# Tuning a nanobody against a methyltransferase: substitutions from Pro101Met to Leu104Phe

The surface this binder covers is greasy and rich in aromatic side chains, built from helices and the loops beside them, with a few polar groups at its edges. It belongs to a class I SAM-dependent methyltransferase from Bacillaceae, a family of enzymes that transfer methyl groups from S-adenosylmethionine. The binder is a nanobody, a single antibody domain that makes contact mainly through three loops, CDR1 to CDR3. Every structure described here, and every gain, loss or neutral result, was computed; nothing was measured.

Target: MNEFDALFSNAILHWVKEADEALHCIYRSLKQGGRFVAEFGGKGNVQLITSEIINQLKSLNANYKEENFPWYFPSICEYSSLMDKSRFRVTFAQHFDRPTALEGENGLRNWITMFAGNMFRNIDEDIQEAAIRNAENNLKEVLYSNGSWTADYKRIRVVGIKE

Starting nanobody: QVQLVESGGGLVQAGGSLRLSCAASGYIDSIGVMGWFRQAPGKEREGVAAMNLFYGNTLYADSVKGRFTISRDKGKNTVYLQMDSLKPEDTATYYCAASDPGFLPLKFDQWGQGTQVTVSS

Predicted starting complex, target first:
Amino acid sequence: MNEFDALFSNAILHWVKEADEALHCIYRSLKQGGRFVAEFGGKGNVQLITSEIINQLKSLNANYKEENFPWYFPSICEYSSLMDKSRFRVTFAQHFDRPTALEGENGLRNWITMFAGNMFRNIDEDIQEAAIRNAENNLKEVLYSNGSWTADYKRIRVVGIKE
Amino acid sequence: QVQLVESGGGLVQAGGSLRLSCAASGYIDSIGVMGWFRQAPGKEREGVAAMNLFYGNTLYADSVKGRFTISRDKGKNTVYLQMDSLKPEDTATYYCAASDPGFLPLKFDQWGQGTQVTVSS
Repeated sequence: MNEFDALFSNAILHWVKEADEALHCIYRSLKQGGRFVAEFGGKGNVQLITSEIINQLKSLNANYKEENFPWYFPSICEYSSLMDKSRFRVTFAQHFDRPTALEGENGLRNWITMFAGNMFRNIDEDIQEAAIRNAENNLKEVLYSNGSWTADYKRIRVVGIKE
Repeated sequence: QVQLVESGGGLVQAGGSLRLSCAASGYIDSIGVMGWFRQAPGKEREGVAAMNLFYGNTLYADSVKGRFTISRDKGKNTVYLQMDSLKPEDTATYYCAASDPGFLPLKFDQWGQGTQVTVSS
């Protein structure tokens, strides 16, 4: 396993809820003194969108399960602590906003369907459609401008050394 | 550095079926969404279908909904487009595309070379 001088991970780790197991695998894959570099969704990532979806599902009396939230969005403190427990020396951590345009009138709907679909697991399709439609209506004033939606992305970026 | 290779295109009569395949190779851990686009001569490229590789969620263009089905093998290295009830309007070059899992809105950075589908009347 100790085969790599460096491992770069972009935009994958927020999908991996077993973050300690992922860090274990990364650690084993690196040579001594090897470098782990990652950037992914951090605390607060897309919170305007996800909070509105949850509010709409509750308002429609749907049985939303928190375990169906698709992502792990840690803070710097949370993830740096986990890196330290996994035997990495954390040499860099940053949390930043990255608002990003979603193309077209259906940009938010397409985003919700493609990325947040697991939040609707075991919920009737007519309720899913109503929740999405209501979320679009409520978020339009905040996230829609000049023919384009904006996703409220927030990212973390970290560097750790295997010592 | 992902390479995408399409196959399965060809000539088919209206009402017929084709199945397109897209094999991904290289740094496939960077792929979060795979999809199919098409472009007819003189027209803009349009999205046809897409699939989230973590949870299997799908998205279809209205013009193909109910007729086309995107799927994948368990290895997540290959996606398919089953095209049923084909119409002459479906004639186009079909491209496989991949996007990272970073929430970029259907901005597909990796593209295949394309495969021609021709539907005769």

Numbering runs sequentially along each chain as shown, not by an antibody scheme.

In the starting model, CDR3 did much of the work. The binder's Phe103 sat among the target's His14, Trp71, Phe73, Trp111, Phe115 and Tyr153. From CDR1, Val33 packed against Met114 and Phe115. From CDR2, Asn52 used its side chain to hydrogen-bond to the backbone of Met114, Tyr55 lay on Trp15, Pro70 and Asn118, and Leu59 packed against Asn110 and Thr113. Each design below is compared with the current lead, the best one up to that point.

## Pro101Met

Pro101, in CDR3, packed against the target's Ala11 and Ile12, and its backbone hydrogen-bonded to Trp15. This design replaced it with methionine, a longer and more flexible side chain.

The substitution is expected to hurt, so the starting nanobody remained the current lead. The model gave no reliable placement for Met101, so the contacts can't explain the result.

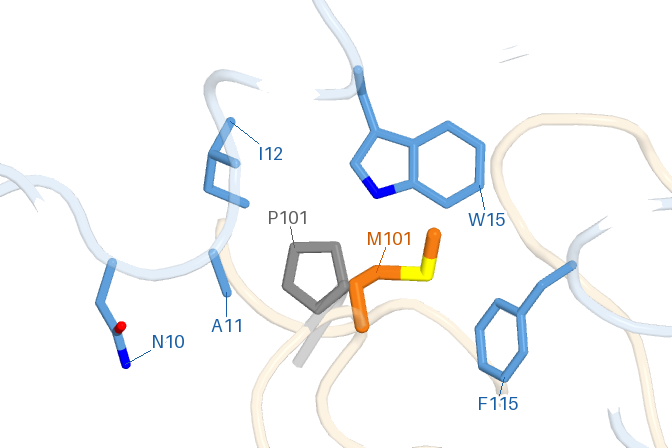
Close-up of Pro101Met, with the old side chain in gray, the new one in orange and the target's Asn10, Ala11, Ile12, Trp15 and Phe115 in blue. Here and below, any dashes link polar atoms that lie close in one sampled model; the discussion ignores those that don't recur across predictions.

## Thr58Glu, Phe103Trp and Pro105Tyr

Three substitutions came together here. Thr58 in CDR2 only grazed the target's Thr113 and Met114, Phe103 sat in the aromatic cluster described above, and Pro105 had no steady contact.

The combination is predicted to be advantageous, and it became the current lead. The nanobody shifted on the target. Trp103 now packed against Asn10, Ala11, His14, Glu39, Phe40 and Arg155, while Tyr105 lightly touched Phe115 and Tyr153. Glu58 did no more than Thr58 had. Gly102 gained backbone hydrogen bonds to His14 and Trp15, while Phe54 and Tyr55 lost their packing on Trp15. Tryptophan's large aromatic surface may have favored the new position, but the three changes can't be separated here.

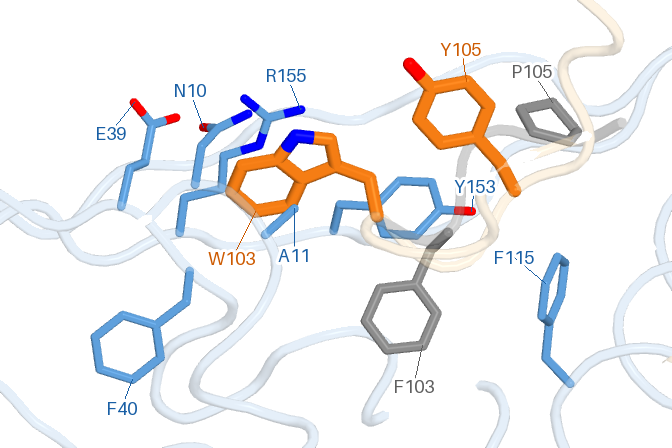
Close-up of Phe103Trp and Pro105Tyr, with the target's Asn10, Ala11, Glu39, Phe40, Phe115, Tyr153 and Arg155.

## Leu104Asp

In the shifted pose, the binder's Leu104 packed against the target's Trp15, Trp71 and Trp111, and its backbone hydrogen-bonded to Trp111 and Tyr153. This design put aspartate there.

The calculation strongly disfavored it, and the lead did not change. Asp104 made only slight contact with Phe115 and Tyr153, and the nanobody moved again, losing Gly102's backbone hydrogen bonds to His14 and Trp15. The likely reason is that a small, charged side chain is a poor substitute for a greasy one among tryptophans.

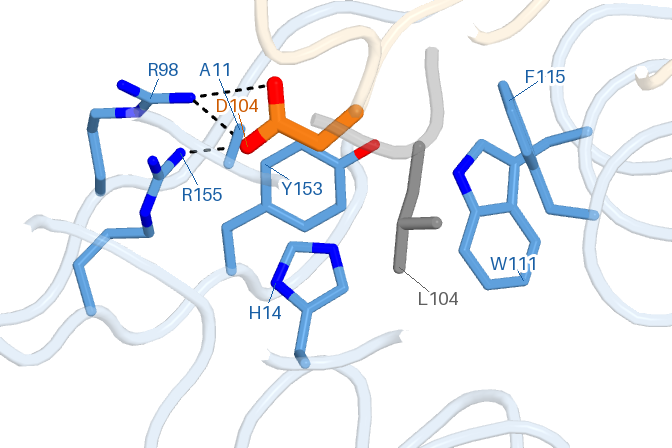
Close-up of Leu104Asp, with the target's Ala11, His14, Arg98, Trp111, Phe115, Tyr153 and Arg155.

## Val33Ile

Val33, in CDR1, packed against the target's Met114 in the current lead. Isoleucine adds one carbon and keeps the branch next to the backbone.

The modelled interaction got stronger, and this design became the current lead. Ile33 packed against both Met114 and Phe115. The extra greasy bulk probably accounts for the added contact.

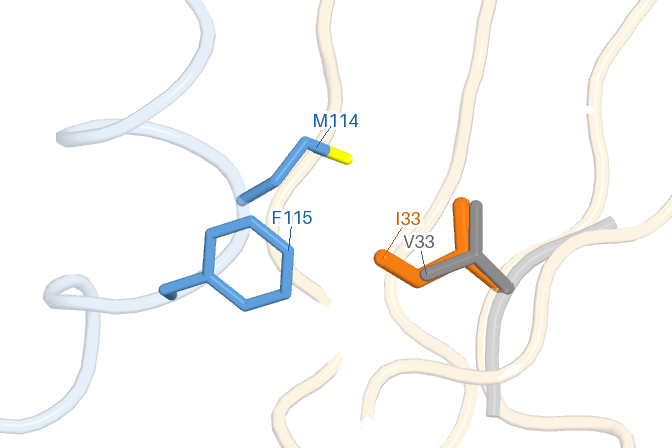
Close-up of Val33Ile, with the target's Met114 and Phe115.

## Asn57Gln, Leu104Phe and Leu106Glu

This design changed three positions. Asn57 in CDR2 packed against the target's Thr113. Leu104 sat among Trp15, Trp71, Trp111 and Phe115, and Leu106 packed against Met114 and Phe115.

It was far inferior by the score, and the lead stayed in place. The model did not settle on a trustworthy arrangement, so there are no new contacts to interpret. A charged glutamate facing Met114 and Phe115 is one plausible problem, but the blame can't be divided among the three.

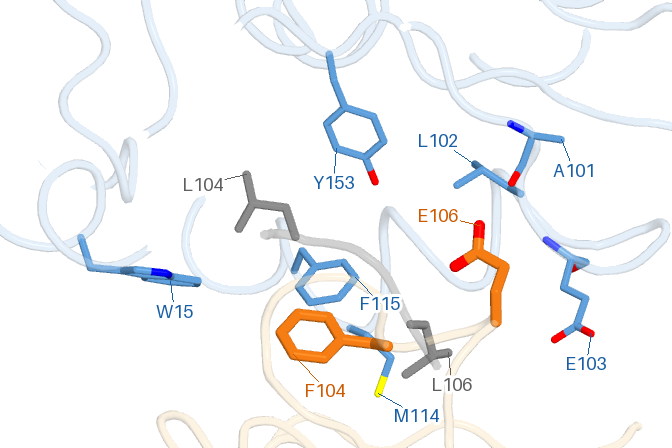
Close-up of Leu104Phe and Leu106Glu, the variant laid onto the earlier design's pose, with the target's Trp15, Ala101, Leu102, Glu103, Met114, Phe115 and Tyr153.

## Pro101Met, with Trp103 and Ile33 present

The first substitution was now tried in a different setting. Since the pose shift, the binder's Pro101 had packed against the target's Phe115.

This time it is expected to help, and the design became the current lead. Met101 packed against Trp15 as well as Phe115. A longer, flexible, greasy side chain plausibly reaches more of this aromatic surface. The same substitution had been unfavorable in the starting nanobody, so its predicted value depends on the surrounding design.

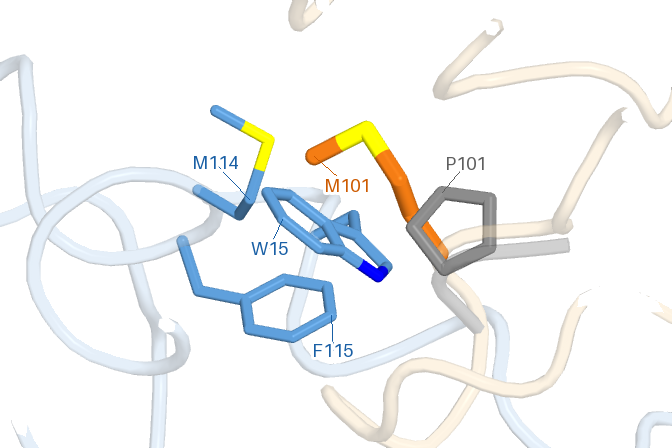
Close-up of Pro101Met, with the target's Trp15, Met114 and Phe115.

## Trp103Asp

Trp103 packed against the target's Asn10, Ala11, His14, Glu39, Phe40 and Arg155. This design changed it alone, to aspartate.

The substitution is predicted to be damaging, and the lead was kept. Asp103 retained only light contact with Ala11, Tyr153 and Arg155, and the binder's Tyr105 lost its side-chain hydrogen bond to the backbone of Ala101. The loss of a broad aromatic surface is the likeliest cause; being near the positively charged Arg155 evidently did not make up for it in the model.

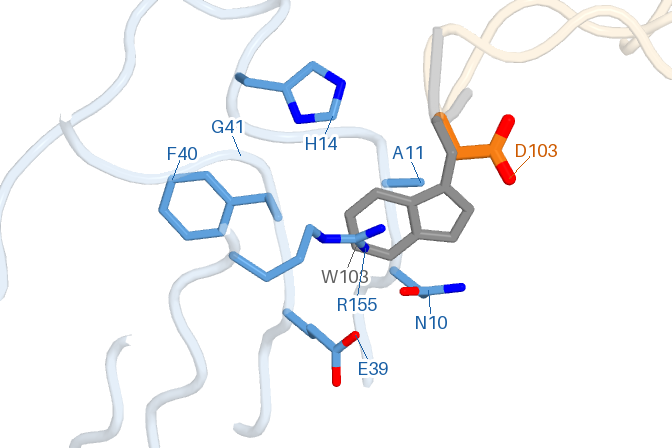
Close-up of Trp103Asp, with the target's Asn10, Ala11, His14, Glu39, Phe40, Gly41 and Arg155.

## Tyr55Asp and Leu59Ile

Both changes were in CDR2. Tyr55 packed against the target's Asn118, and Leu59 against Asn110, Thr113 and Met114.

The pair was superior by the score and became the current lead. Asp55 merely grazed Gly117, while Ile59 kept all three of leucine's contacts. Elsewhere, the binder's Asn57 gained a side-chain hydrogen bond to the backbone of Thr113, and its Asp62 gained one to Asn106. Those new polar contacts may underlie the gain, but which substitution brought them about is unresolved.

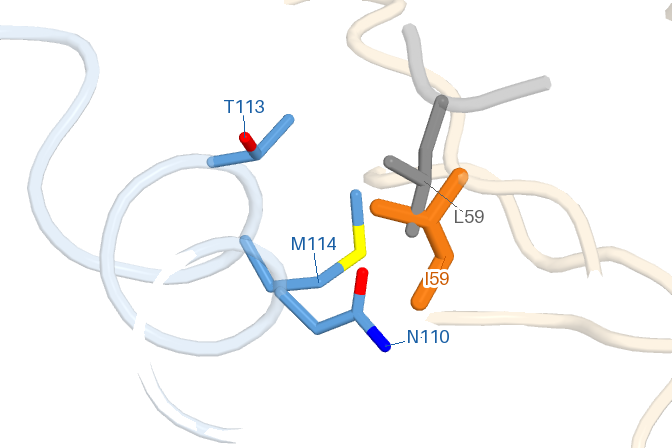
Close-up of Leu59Ile, with the target's Asn110, Thr113 and Met114.

## Ile33Leu

Ile33 packed against the target's Met114 and Phe115. Leucine has the same number of carbons, but branches one carbon further from the backbone.

The modelled interaction became much weaker, and the lead was unchanged. Leu33 kept Phe115 but lost Met114. The binder's Tyr105 gained a hydrogen bond to Arg155 and gave up its packing on Leu102, while Leu106 picked up Asn110. Since size and greasiness barely changed, side-chain shape is the probable issue, though the size of the drop is more than these contacts explain.

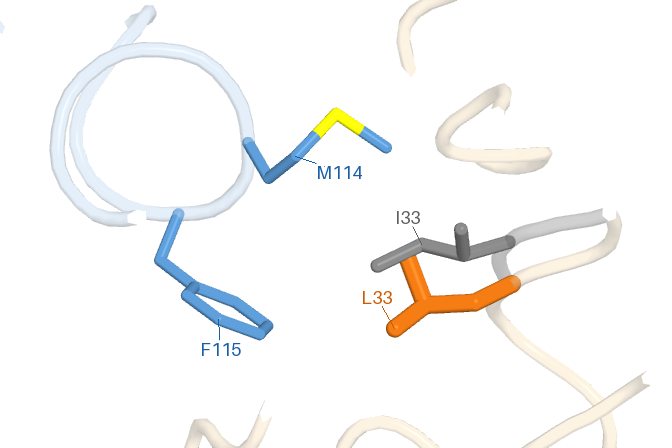
Close-up of Ile33Leu, with the target's Met114 and Phe115.

## Gly102Tyr and Trp103Tyr

Gly102's backbone hydrogen-bonded to the target's His14 and Trp15, and Trp103 held its broad set of contacts next door. Both became tyrosine.

The calculation disfavored the pair, leaving the lead as it was. Tyr102 kept the backbone hydrogen bonds and added packing on Ala11. Tyr103 hydrogen-bonded to Asn10 and packed against Asn10 and Ala11, but no longer reached His14, Glu39, Phe40 or Arg155. Tyrosine's smaller aromatic surface may be the reason, although the change at 102 could also have contributed.

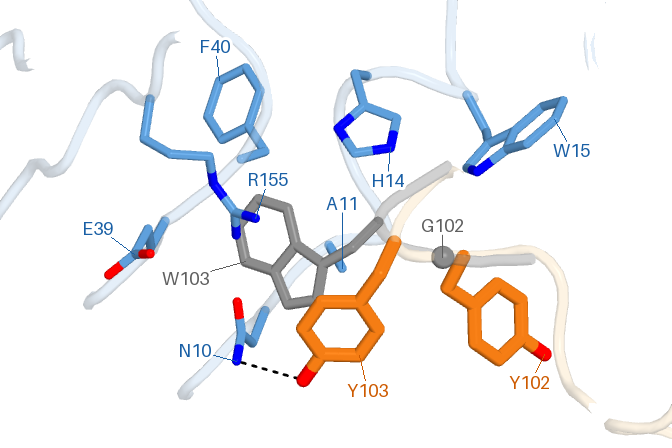
Close-up of Trp103Tyr and Gly102Tyr, with the target's Asn10, Ala11, His14, Trp15, Glu39, Phe40 and Arg155.

## Leu104Gln

Leu104 still packed against the target's Trp15, Trp71, Trp111 and Phe115, with backbone hydrogen bonds to Trp111 and Tyr153. Glutamine, similar in length but polar, was tried there alone.

It is predicted to be severely damaging, and the lead held. No dependable pose emerged, so nothing can be said about Gln104's own contacts. Placing a polar group in such greasy surroundings is the likely difficulty.

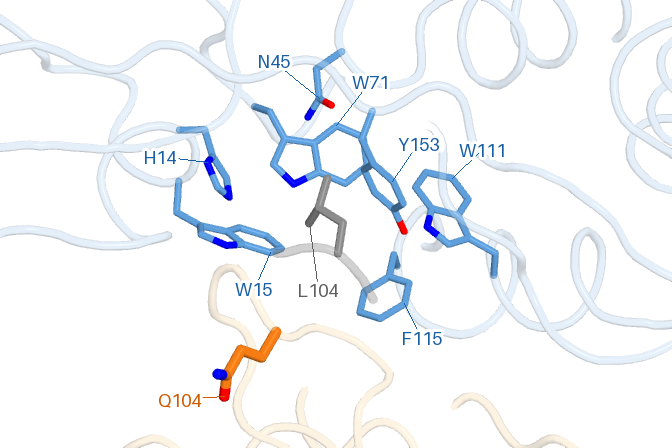
Close-up of Leu104Gln, the variant laid onto the earlier design's pose, with the target's His14, Trp15, Asn45, Trp71, Trp111, Phe115 and Tyr153.

## Glu58Tyr

Glu58 made only glancing contact with the target's Thr113 and Met114. This design exchanged its charge for a large aromatic ring.

The substitution is predicted to be tolerated, with essentially no change, so the lead was not replaced. Tyr58 grazed the same two residues. A side chain with so little contact probably has little influence.

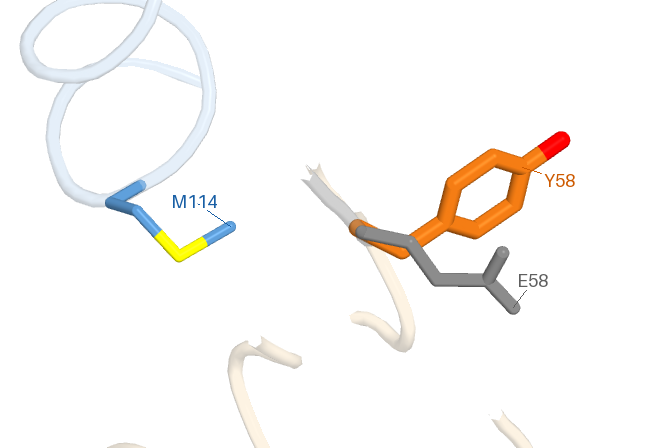
Close-up of Glu58Tyr, with the target's Met114.

## Met101Ala, Trp103Gly and Leu104Ala

Three neighboring CDR3 side chains were cut back at once: Met101 from the target's Trp15 and Phe115, Trp103 from its contacts around His14 and Arg155, and Leu104 from the tryptophans.

The design was far inferior by the score, and the lead remained. The model offered no reliable pose. Losing so much greasy surface is a reasonable explanation for the set as a whole, but not for any one member.

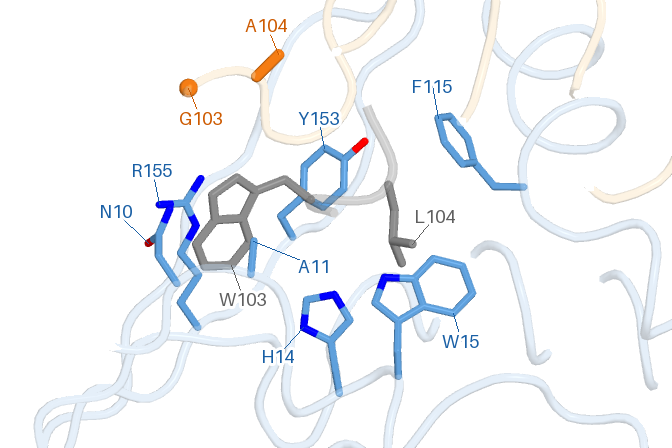
Close-up of Leu104Ala and Trp103Gly, the variant laid onto the earlier design's pose, with the target's Asn10, Ala11, His14, Trp15, Phe115, Tyr153 and Arg155.

## Glu58Asp, Leu104His and Leu106Gln

Here Glu58, with its slight contacts, was shortened to aspartate, while two greasy CDR3 residues became polar: Leu104, among the target's tryptophans, and Leu106, against Met114 and Phe115.

The combination is expected to hurt badly, and the lead was retained. The nanobody shifted. His104 hydrogen-bonded to the backbone of Ala101, and Gln106 to that of Glu103, but the binder's Asn57 lost Thr113 and its Asp62 lost Asn106. The new polar contacts apparently did not repay the lost greasy packing, though the three effects remain entangled.

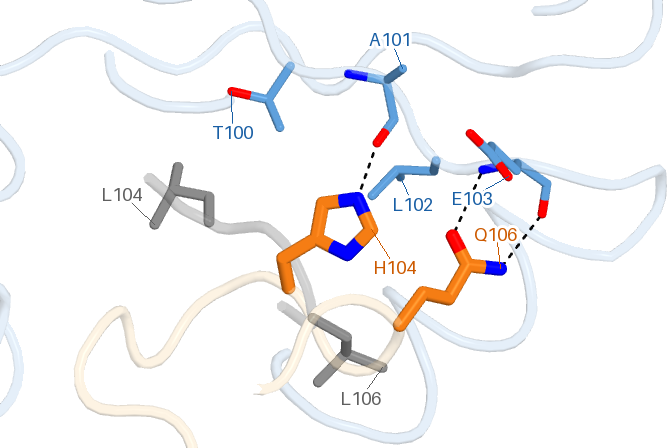
Close-up of Leu104His and Leu106Gln, the old binder laid onto the new pose, with the target's Thr100, Ala101, Leu102 and Glu103.

## Met101Gln, Leu104Thr and Leu106Tyr

This design altered three greasy positions: Met101 on the target's Trp15 and Phe115, Leu104 among the tryptophans, and Leu106 on Met114 and Phe115.

The calculation strongly disfavored it, and the lead stood. With no dependable pose, there were no contacts to compare. Added polarity at 101 and 104 may have weakened the greasy core, but the individual contributions are unknown.

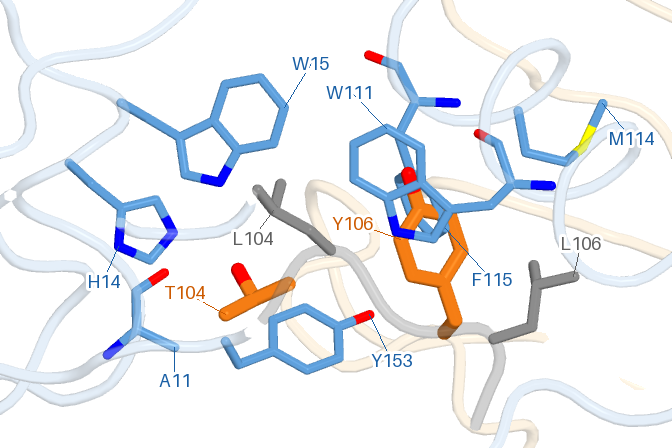
Close-up of Leu104Thr and Leu106Tyr, the variant laid onto the earlier design's pose, with the target's Ala11, His14, Trp15, Trp111, Met114, Phe115 and Tyr153.

## Ile59Leu and Trp103Pro

Ile59 packed against the target's Asn110, Thr113 and Met114, and Trp103 spanned the region from Asn10 to Arg155. The first returned to leucine, and the second became proline.

The modelled interaction got much weaker, so the lead was kept. Leu59 preserved all of isoleucine's contacts, whereas Pro103 touched only Ala11. Asp62 also lost its hydrogen bond to Asn106. Proline's small, non-aromatic side chain is the more obvious liability, but a contribution from Leu59 can't be excluded.

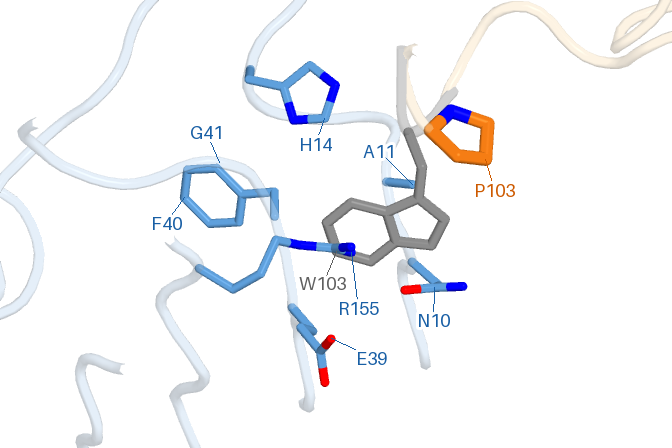
Close-up of Trp103Pro, with the target's Asn10, Ala11, His14, Glu39, Phe40, Gly41 and Arg155.

## Asn57Lys, Trp103Gln and Leu104Phe

Asn57 packed against the target's Thr113 and hydrogen-bonded to its backbone. Trp103 and Leu104 held their usual places in CDR3. All three changed together.

The design is predicted to be severely damaging, and the lead was unchanged. No trustworthy pose came out. Glutamine lacks tryptophan's aromatic surface, which may be part of the problem, but the separate effects can't be recovered.

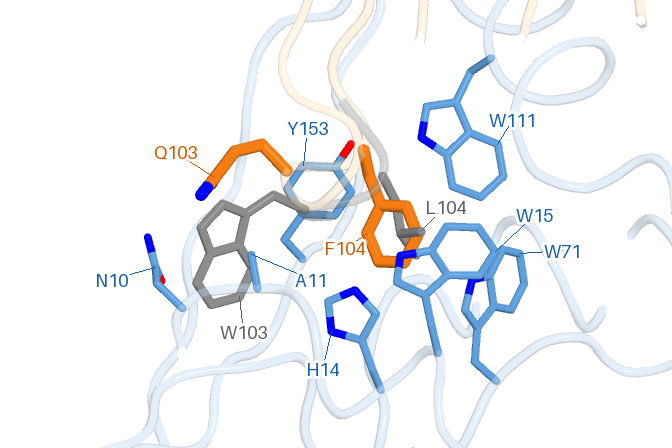
Close-up of Leu104Phe and Trp103Gln, with the target's Asn10, Ala11, His14, Trp15, Trp71, Trp111 and Tyr153.

## The best design and what this target wants

The overall best was the design that introduced Tyr55Asp and Leu59Ile, on top of Val33Ile, Thr58Glu, Pro101Met, Phe103Trp and Pro105Tyr. It was far superior to the starting nanobody by the score, with a confident predicted interface.

Final nanobody: QVQLVESGGGLVQAGGSLRLSCAASGYIDSIGIMGWFRQAPGKEREGVAAMNLFDGNEIYADSVKGRFTISRDKGKNTVYLQMDSLKPEDTATYYCAASDMGWLYLKFDQWGQGTQVTVSS

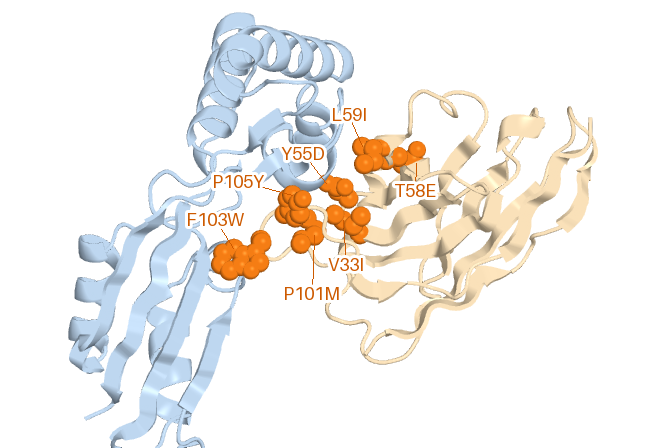
The whole final complex, with the target in pale blue, the binder in pale orange and the side chains that differ from the start shown as orange spheres.

The predictions favor a greasy CDR3 core. Leucine at 104, among the target's Trp15, Trp71, Trp111 and Phe115, has the clearest support: aspartate and glutamine each did far worse alone, and no combination that replaced it helped. Position 103 favors tryptophan; aspartate alone was worse, while tyrosine, glycine, proline and glutamine fared poorly only in company. Methionine suits 101 once the shifted pose is in place. Leucine at 106 is a sensible default, though its replacements were never tested alone.

At 33, against Met114 and Phe115, isoleucine was favored over both valine and leucine, so shape matters as well as greasiness. In CDR2, asparagine at 57 is worth keeping for its modelled hydrogen bond to Thr113, with the caution that its replacements always came with other changes. Isoleucine and leucine at 59 made the same contacts, and their ranking is unsettled. Position 58 has room for variation: glutamate and tyrosine scored alike. Above all, the predictions advise against putting charged or polar side chains at 104, or giving up the broad aromatic surface at 103.